The starting design was an 82-residue helical minibinder that lay against a helix-turn-helix type 11 domain-containing protein from Bacteroidales, mainly along the binder's fourth helix. All structures and outcomes described here were computed, and none was measured.

Target, possibly a single domain of the protein: MSDNPEYYRVFPIDLASKLNNKEAMTYLHLLFKADFVTGESNVLLETLSNLSGYDSETVSSYLHKVADESNYLIIERKNIGNDSGKPKTKNTYKVTYPTMNFIMVDRGFLDFEIDGLSDKAQHDLKGFILLVKCVCLNNTNITKYSLRQIAERIGLSYSTIQRYMAKCIELEYIVQENDYYRITLPYFDKGNEKQFPMGTPDLYKDIYRAISNYCIMKNCTIPPYNKDFISKIAVKYTYMESELTDLDNKAIAEQFSITRQLESRLPNPPDKIDSLNYFVKVLTNDVVHINDNTPQTYIM

Starting design: SDEEDEEILEEALAIAKEIVKKLNPKKVKKMSDEEKERLVDKIEDIALSIVGAEENPTVRFSLGWLAERLIMAQASKADDED

Predicted starting complex, target first:
């Protein structure tokens, strides 16, 4: 479900440095009105005005910013007749979809409601979140950039970013964890899931995400997903279906989580880790110290 | 590198285009969303295997997007045939 090609669009990452949040969100609305294959749209400015809360002149200005600053949009005005001596015109739009270096945005991002905000305020906040997603680590909702580093990479000033980030944190659409920011909203999952082949078990995804989070926390590189390496880790750390039925078993399972094992076995990782095989060796090495309070994992 | 990934993507996309071109437009148009997703995954796997990039997530990410557009374009040809 929700993987219907009509229910998502791609947004070019390199627009993030060229557009402010209002312009970016306005372009996103146009993307969802453009043909998924051809990029063509005849959407009325009034329609985009109603979606954004901005008047048609402002929407037109925002779209022209995209057309003027990039190759991602061509706007043509066509005469469609006369009304009492005044030319009647209609805009036609041609978006150019990127082939690489883009994020995927689910339709639900446009449609969700933010209680207590006007249409404009919702538009603006969503546009900010969109720009933050553009500076997240590939296939994640996490950015390691400070607010000043974000200001160097998106089309907003530092003071504006501070204000929007504070609001996103208040609403829990973004959480700050140590020095990192994470988008909590689910509208980017299709893109983040694309790193995994179709049919990848949830357990494999969970293991890879735990390793990825560890890498983020330790400021080391995140090695690419590899099914064979993840499956070797999964064999070592899979619990039998019925083993965790009481409190003692829960406490033991928490002690043997992938996260806890990484912190115990690899407190000081190297800065660069290019392969998950490194983690296979760390997590499956049977010579790792076993103390009296650490139960044996299912190994072998 | 970005340049290496672009070259790999171009090669994989050429293969994806040949696969999609052979599909019956009317059958593709009638596919469910789930069937189209499975078709995209098969195209990715075949094309990436041929070019030797099965474990390249950047190329897979882009190829999946482009393959969906190829499939939708093929489906639209059913309308032209009446």
């Amino acid at each position: 479900m929700s993987d219907n090609p009509e229910y998502y669009r791609v947004f070019p990452i390199d627009l993030a440095s060229k557009l402010n949040n209002k312009e970016a969100m306005t372009y996103l609305h146009l993307l969802f009105k453009a043909d998924f294959v051809t990029g063509e749209s005849n959407v009325l400015l009034e329609t985009l005005s109603n979606l954004s809360g901005y008047d048609s002149e402002t929407v037109s200005s925002y779209l022209h910013k995209v057309a003027d600053e990039s190759n991602y949009l061509i706007i043509e005005r066509k005469n469609i007749g006369n009304d009492s001596g005044k030319p009647k015109t209609k805009n036609t739009y041609k978006v150019t979809y990127p082939t690489m270096n883009f994020i995927m945005v689910d339709r639900g991002f446009l449609d969700f409601e933010i209680d207590g905000l006007s249409d404009k305020a919702q538009h603006d906040l969503k546009g900010f979140i969109l720009l933050v997603k553009c500076v997240c680590l590939n296939n994640t909702n996490i950015t390691k950039y400070s607010l000043r580093q974000i200001a160097e990479r998106i089309g907003l000033s530092y003071s504006t970013i501070q204000r929007y980030m504070a609001k996103c944190i208040e609403l829990e659409y973004i959480v700050q964890e140590n020095d990192y920011y994470r988008i909590t909203l689910p509208y980017f999952d299709k893109g983040n899931e694309k790193q995994f082949p179709m049919g990848t078990p949830d357990l494999y995804k969970d293991i890879y995400r735990a390793i990825s989070n560890y890498c983020i926390m330790k400021n080391c590189t995140i090695p690419p997903y590899n099914k064979d390496f993840i499956s070797k880790i999964a064999v070592k750390y899979t619990y039998m279906e019925s083993e965790l039925t009481d409190l003692d078993n829960k406490a033991i399972a928490e002690q043997f989580s992938i996260t806890r094992q990484l912190e115990s076995r690899l407190p000081n990782p190297p800065d660069k880790i290019d392969s998950l095989n490194y983690f296979v060796k760390v997590l499956t090495n049977d010579v790792v110290h076993i103390n009296d309070n650490t139960p044996q994992t299912y190994i072998m | 590198s970005d340049e290496e990934d672009e070259e790999i993507l171009e090669e994989a996309l050429a293969i994806a285009k040949e696969i999609v071109k052979k599909l019956n437009p009317k059958k593709v148009k009638k596919m469910s969303d789930e069937e189209k997703e499975r078709l995209v995954d098969k195209i990715e796997d075949i094309a990436l295997s041929i070019v030797g990039a099965e474990e390249n997530p950047t190329v897979r990410f882009s190829l999946g997007w482009l393959a969906e557009r190829l499939i939708m374009a093929q489906a639209s040809k059913a309308d032209d045939e009446d």

On that helix, binder W65 sat among target Y8, V10, F36, Y97 and F102, with binder F61 beside it on target F102 and M104. Binder S62, W65 and R69 hydrogen-bonded to the backbone of target loops. The third helix ran past target D3, N4, K194 and M198, and the first touched target M100. Each mutant was compared with the parent sequence, meaning the best design up to that point.

The first mutant, E37N/L66F/E68Q, was predicted to impair binding severely. In the parent, binder E37 lay near the like-charged target D3, L66 rested on target T99, and E68 hydrogen-bonded to target Y8. The mutant had no reliable placement, so its contacts could not show which edit mattered.

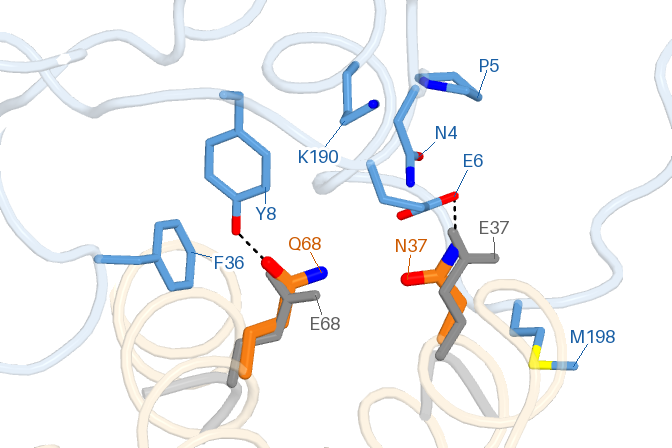
E68Q and E37N near target Y8, F36 and K190, with old side chains in gray, new ones in orange and target residues in blue. Only one of the repeated predictions is pictured each time, with dashes for its possible hydrogen bonds; the discussion ignores those that don't recur across predictions.

With E37N/W65I, computed binding fell steeply, and the binder again found no convincing position. Binder W65 had filled a largely aromatic pocket and hydrogen-bonded to the backbone of target P98. Isoleucine has neither the broad ring nor the side-chain donor, a plausible cause, although E37N was present in both mutants so far.

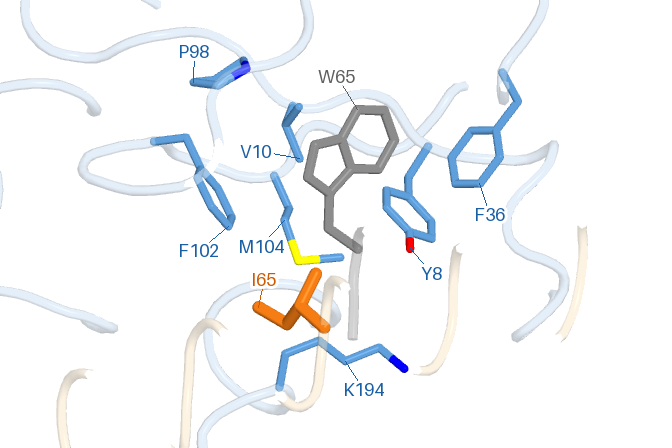
W65I among target Y8, V10, F36, P98 and F102.

E6D/V40R/S62H was computed to be highly unfavorable. Binder E6 had lain on target M100, V40 had grazed target K194, and S62 had bonded to the target T99 backbone. No dependable complex emerged. Histidine may have been too bulky for the serine's place, or the arginine may have repelled target K194.

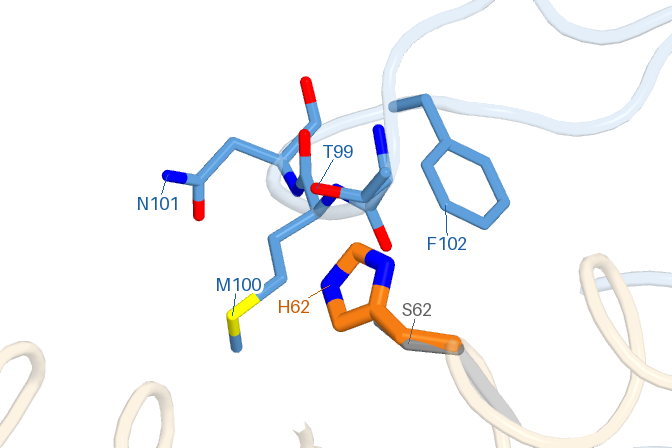
S62H, laid onto the parent's pose, beside target T99, M100 and F102.

E37Q/R69V was predicted to impair binding. Binder Q37 only brushed target K190 and K194. Binder R69 had hydrogen-bonded to the backbone of target F36 and V37 while lying against F36 and Y97, whereas valine touched only target V37. Losing that reach and those bonds seemed the likelier cause.

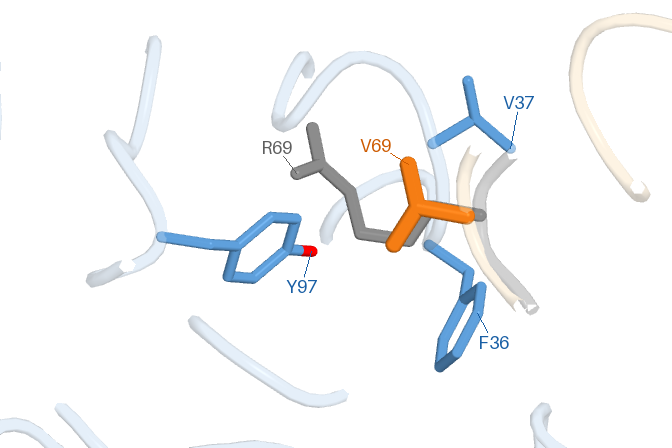
R69V beside target F36, V37 and Y97.

Computed binding stayed about level with L9N/D33Q, and the parent was kept. Binder N9 retained the contact with target M100 and bonded to the target T99 backbone, while binder S62 lost its own bond there and settled against target F102. Binder Q33 touched target P5 instead of N4. One backbone bond may have compensated for the other.

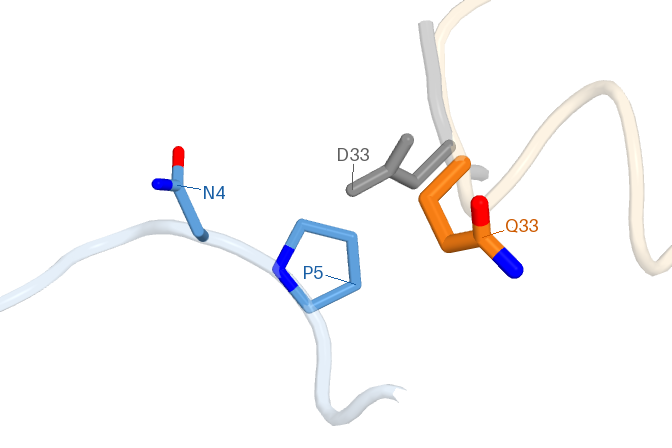
D33Q near target N4 and P5.

E6D/E37D was computed to be roughly neutral and was not carried forward either. The shorter binder D6 hardly reached target M100, D37 had no lasting partner, and binder R60 came to rest on target K194. Neither glutamate appeared essential in this parent, which also made E6D a less likely culprit in E6D/V40R/S62H.

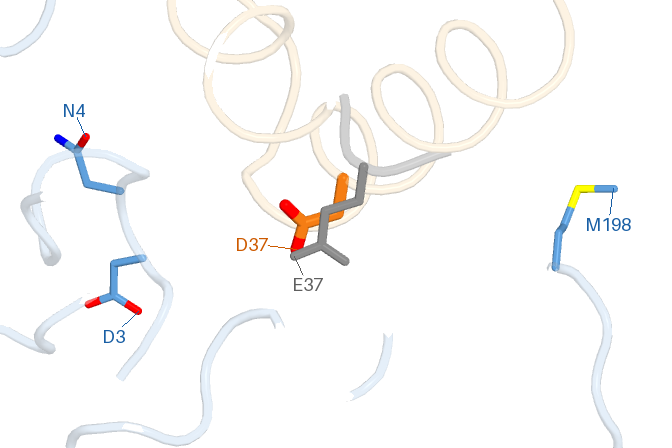
E37D near target D3, N4 and M198.

For R60K/F61L/S62K, computed binding dropped sharply, with no settled arrangement of the chains. Binder R60 had only skimmed target K194, but F61 had packed against target F102, M104, G191 and K194. Leucine would fill less of that site, and lysine might crowd the target T99 loop where serine had fitted. The effects could not be separated.

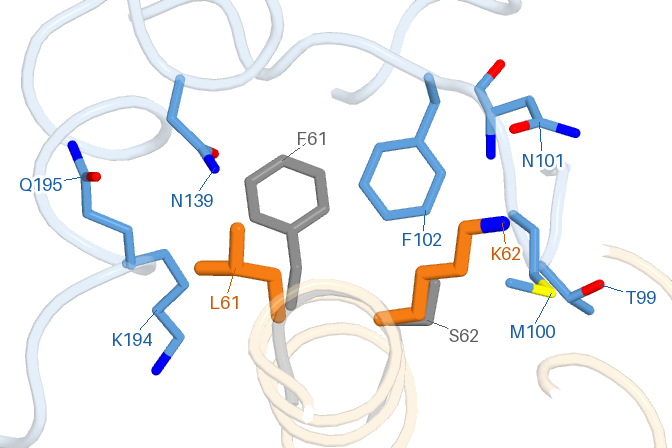
F61L and S62K, laid onto the parent's pose, near target T99, F102, N139 and K194.

D41F/F61R was predicted to improve binding and became the parent sequence. Binder F41 lay on target M198, as the aspartate had, but offered a nonpolar face better suited to methionine. Binder R61 kept the packing on target F102, M104 and K194 and added hydrogen bonds to target N138, N139 and the G191 backbone. The site had a greasy wall and a polar end, and arginine's long stem and charged tip could serve both. Either edit, or both, may have supplied the gain.

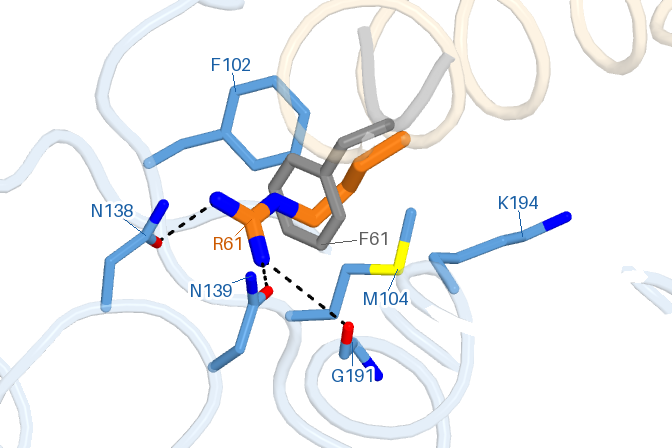
F61R among target F102, M104, N138, N139, G191 and K194.

F41Y/E44L/P57I sent computed binding far down and left the binder's position uncertain. In the parent, binder F41 covered target M198, E44 formed a salt bridge with target K194, and P57 touched target Q195. Leucine could not keep that charge pair, and replacing proline may have disturbed the start of the fourth helix.

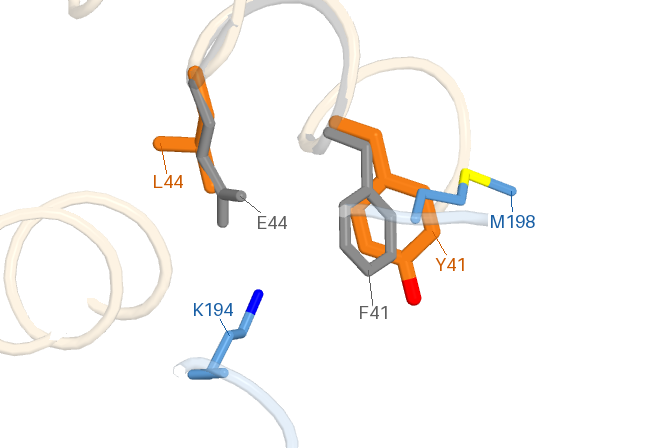
F41Y and E44L, laid onto the parent's pose, near target K194 and M198.

E44D/S62T/L66Q was computed to be strongly unfavorable. Binder D44 lost the salt bridge to target K194, T62 packed on target M100 and F102 instead of bonding to T99, and Q66 scarcely met target P98 and T99. Binder W65 gained contact with target M104, but R69 lost its bond to the target F36 backbone. Even modest changes in length and branching seemed able to unsettle the polar contacts.

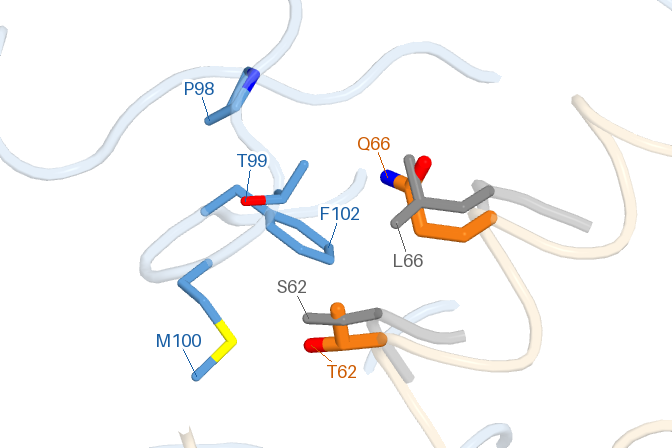
S62T and L66Q beside target P98, T99, M100 and F102.

A large fall in computed binding followed L9Y/T58F/A73W. Each new ring found a partner: binder Y9 on target T99 and M100, F58 on target N138, and W73 on target V37. However, binder E6 left target M100, L66 left target T99, and R61 lost its bond to the target G191 backbone. The added bulk may have wedged the binder out of its close fit.

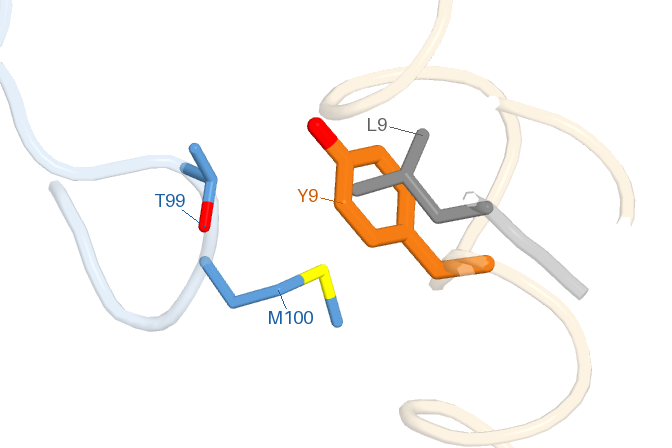
L9Y beside target T99 and M100.

E6F/R69M was predicted to impair binding greatly. Binder F6 still lay on target M100, but M69 touched only target V37, giving up the backbone bonds and the packing on target F36 and Y97. Methionine is long but cannot donate a side-chain hydrogen bond, suggesting that length alone did not replace arginine.

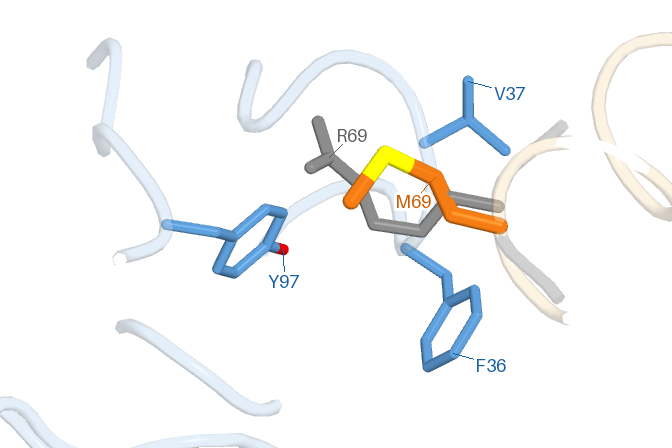
R69M beside target F36, V37 and Y97.

F41D/E68W was also computed to be very unfavorable. The restored binder D41 still met target M198. Binder W68 lay on target D3, N4 and P5, without the glutamate's hydrogen bond to target Y8 or its packing on Y8 and F36, and binder M72 lost target F36. Tryptophan was perhaps too large for this spot, though removing the ring at binder position 41 may have contributed.

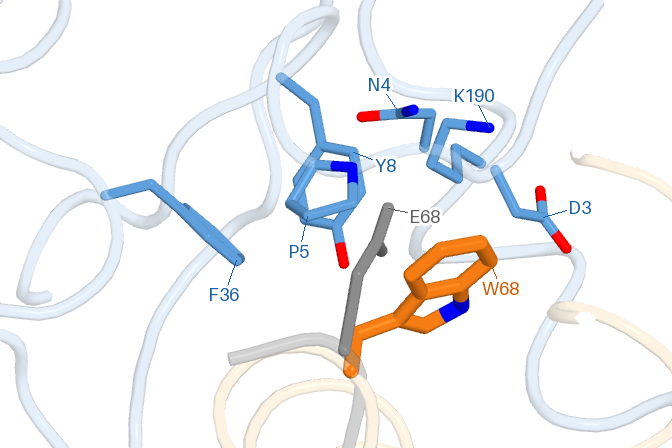
E68W near target D3, N4, P5, Y8 and F36.

Computed binding went up with D33S/E68H/M72I, which became the parent sequence. Binder H68 kept the bond to target Y8 and the packing on Y8 and F36, and added a hydrogen bond to target E6. Binder I72 covered target V37 as well as F36, and S33 touched target Y7 instead of N4. Elsewhere, binder E37 formed a salt bridge with target K190, and E44 packed against target K194. A compact polar ring and less negative charge plausibly suited the target's acidic N-terminal stretch, but no edit was tested alone.

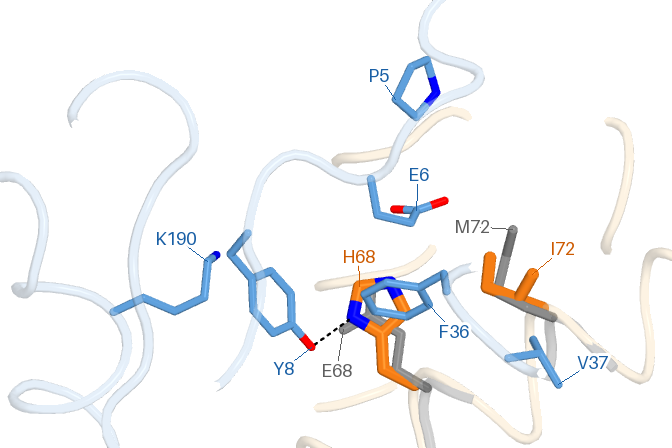
E68H and M72I near target E6, Y8, F36 and V37.

S62K/L66E was predicted to impair binding heavily, and no trustworthy complex formed. Binder S62 had bonded to the backbone of target T99 and L66 had packed on the same residue. Two charged side chains were probably a poor match for such close contact with that loop.

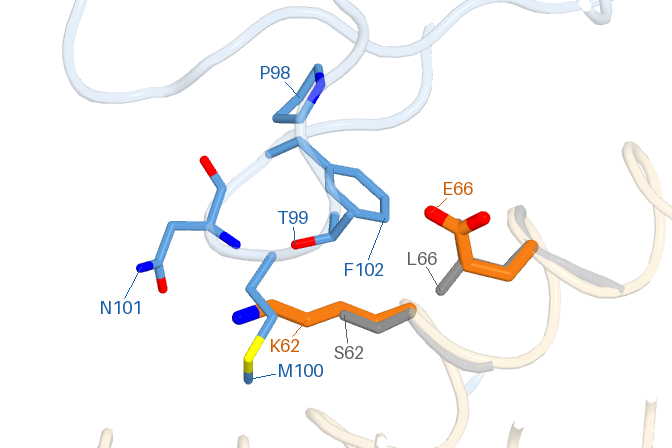
S62K and L66E, laid onto the parent's pose, beside target P98, T99 and M100.

Under E37H/R69K, computed binding went down a long way. Binder H37 lost the salt bridge to target K190 and only grazed M198. Binder K69 touched target F36 and V37 but no longer bonded to their backbone or reached Y97. Binder R61 gained a bond to the target F102 backbone, while E44 and R60 lost packing on target K194 and P57 left target Q195. Positive charge alone appeared not to substitute for arginine's flat, multi-donor tip, although the lost salt bridge may also have counted.

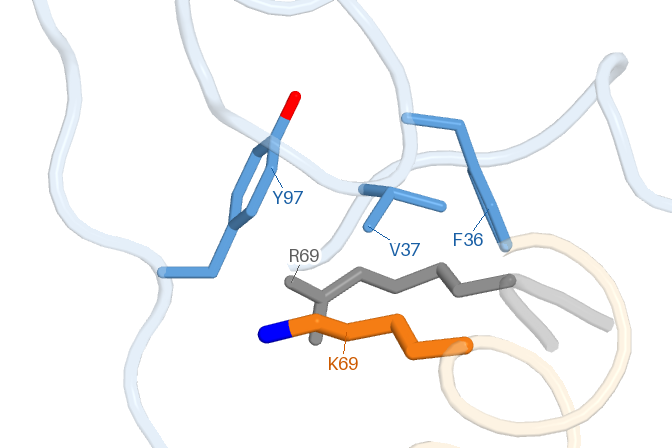
R69K beside target F36, V37 and Y97.

The best design overall carried D33S/D41F/F61R/E68H/M72I. It was predicted to bind far better than the start, with a confidently modelled interface.

Final design: SDEEDEEILEEALAIAKEIVKKLNPKKVKKMSSEEKERLVFKIEDIALSIVGAEENPTVRRSLGWLAHRLIIAQASKADDED

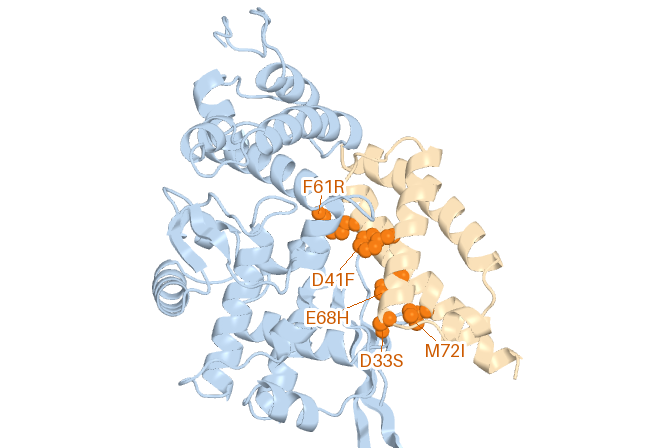
The whole final complex, with the target in pale blue, the binder in pale orange and side chains that differ from the start as orange spheres.

The predictions favored a binder whose fourth helix combined packing with well-placed hydrogen bonds, though every mutant had several edits, so preferences at single positions remain inferences. At the center, they favored tryptophan at binder position 65 for the pocket of target Y8, V10, F36, Y97 and F102. On either side they favored arginine, at binder 61 to reach target N138 and N139 and at binder 69 to bond to the target F36 and V37 backbone. A small serine at binder 62 and a nonpolar leucine at 66 suited the target T99 loop, histidine at binder 68 suited target E6 and Y8, and isoleucine at binder 72 suited target F36 and V37.

On the third helix, the predictions favored phenylalanine at binder 41 over target M198, and glutamates at binder 44 and, in the final setting, 37, to pair with target K194 and K190. Binder positions 6, 9 and 33 tolerated some small polar replacements. The predictions went against mutants that replaced binder W65 or R69, enlarged S62, swapped L66, shortened or neutralized E44, or added large rings at the edges of the interface.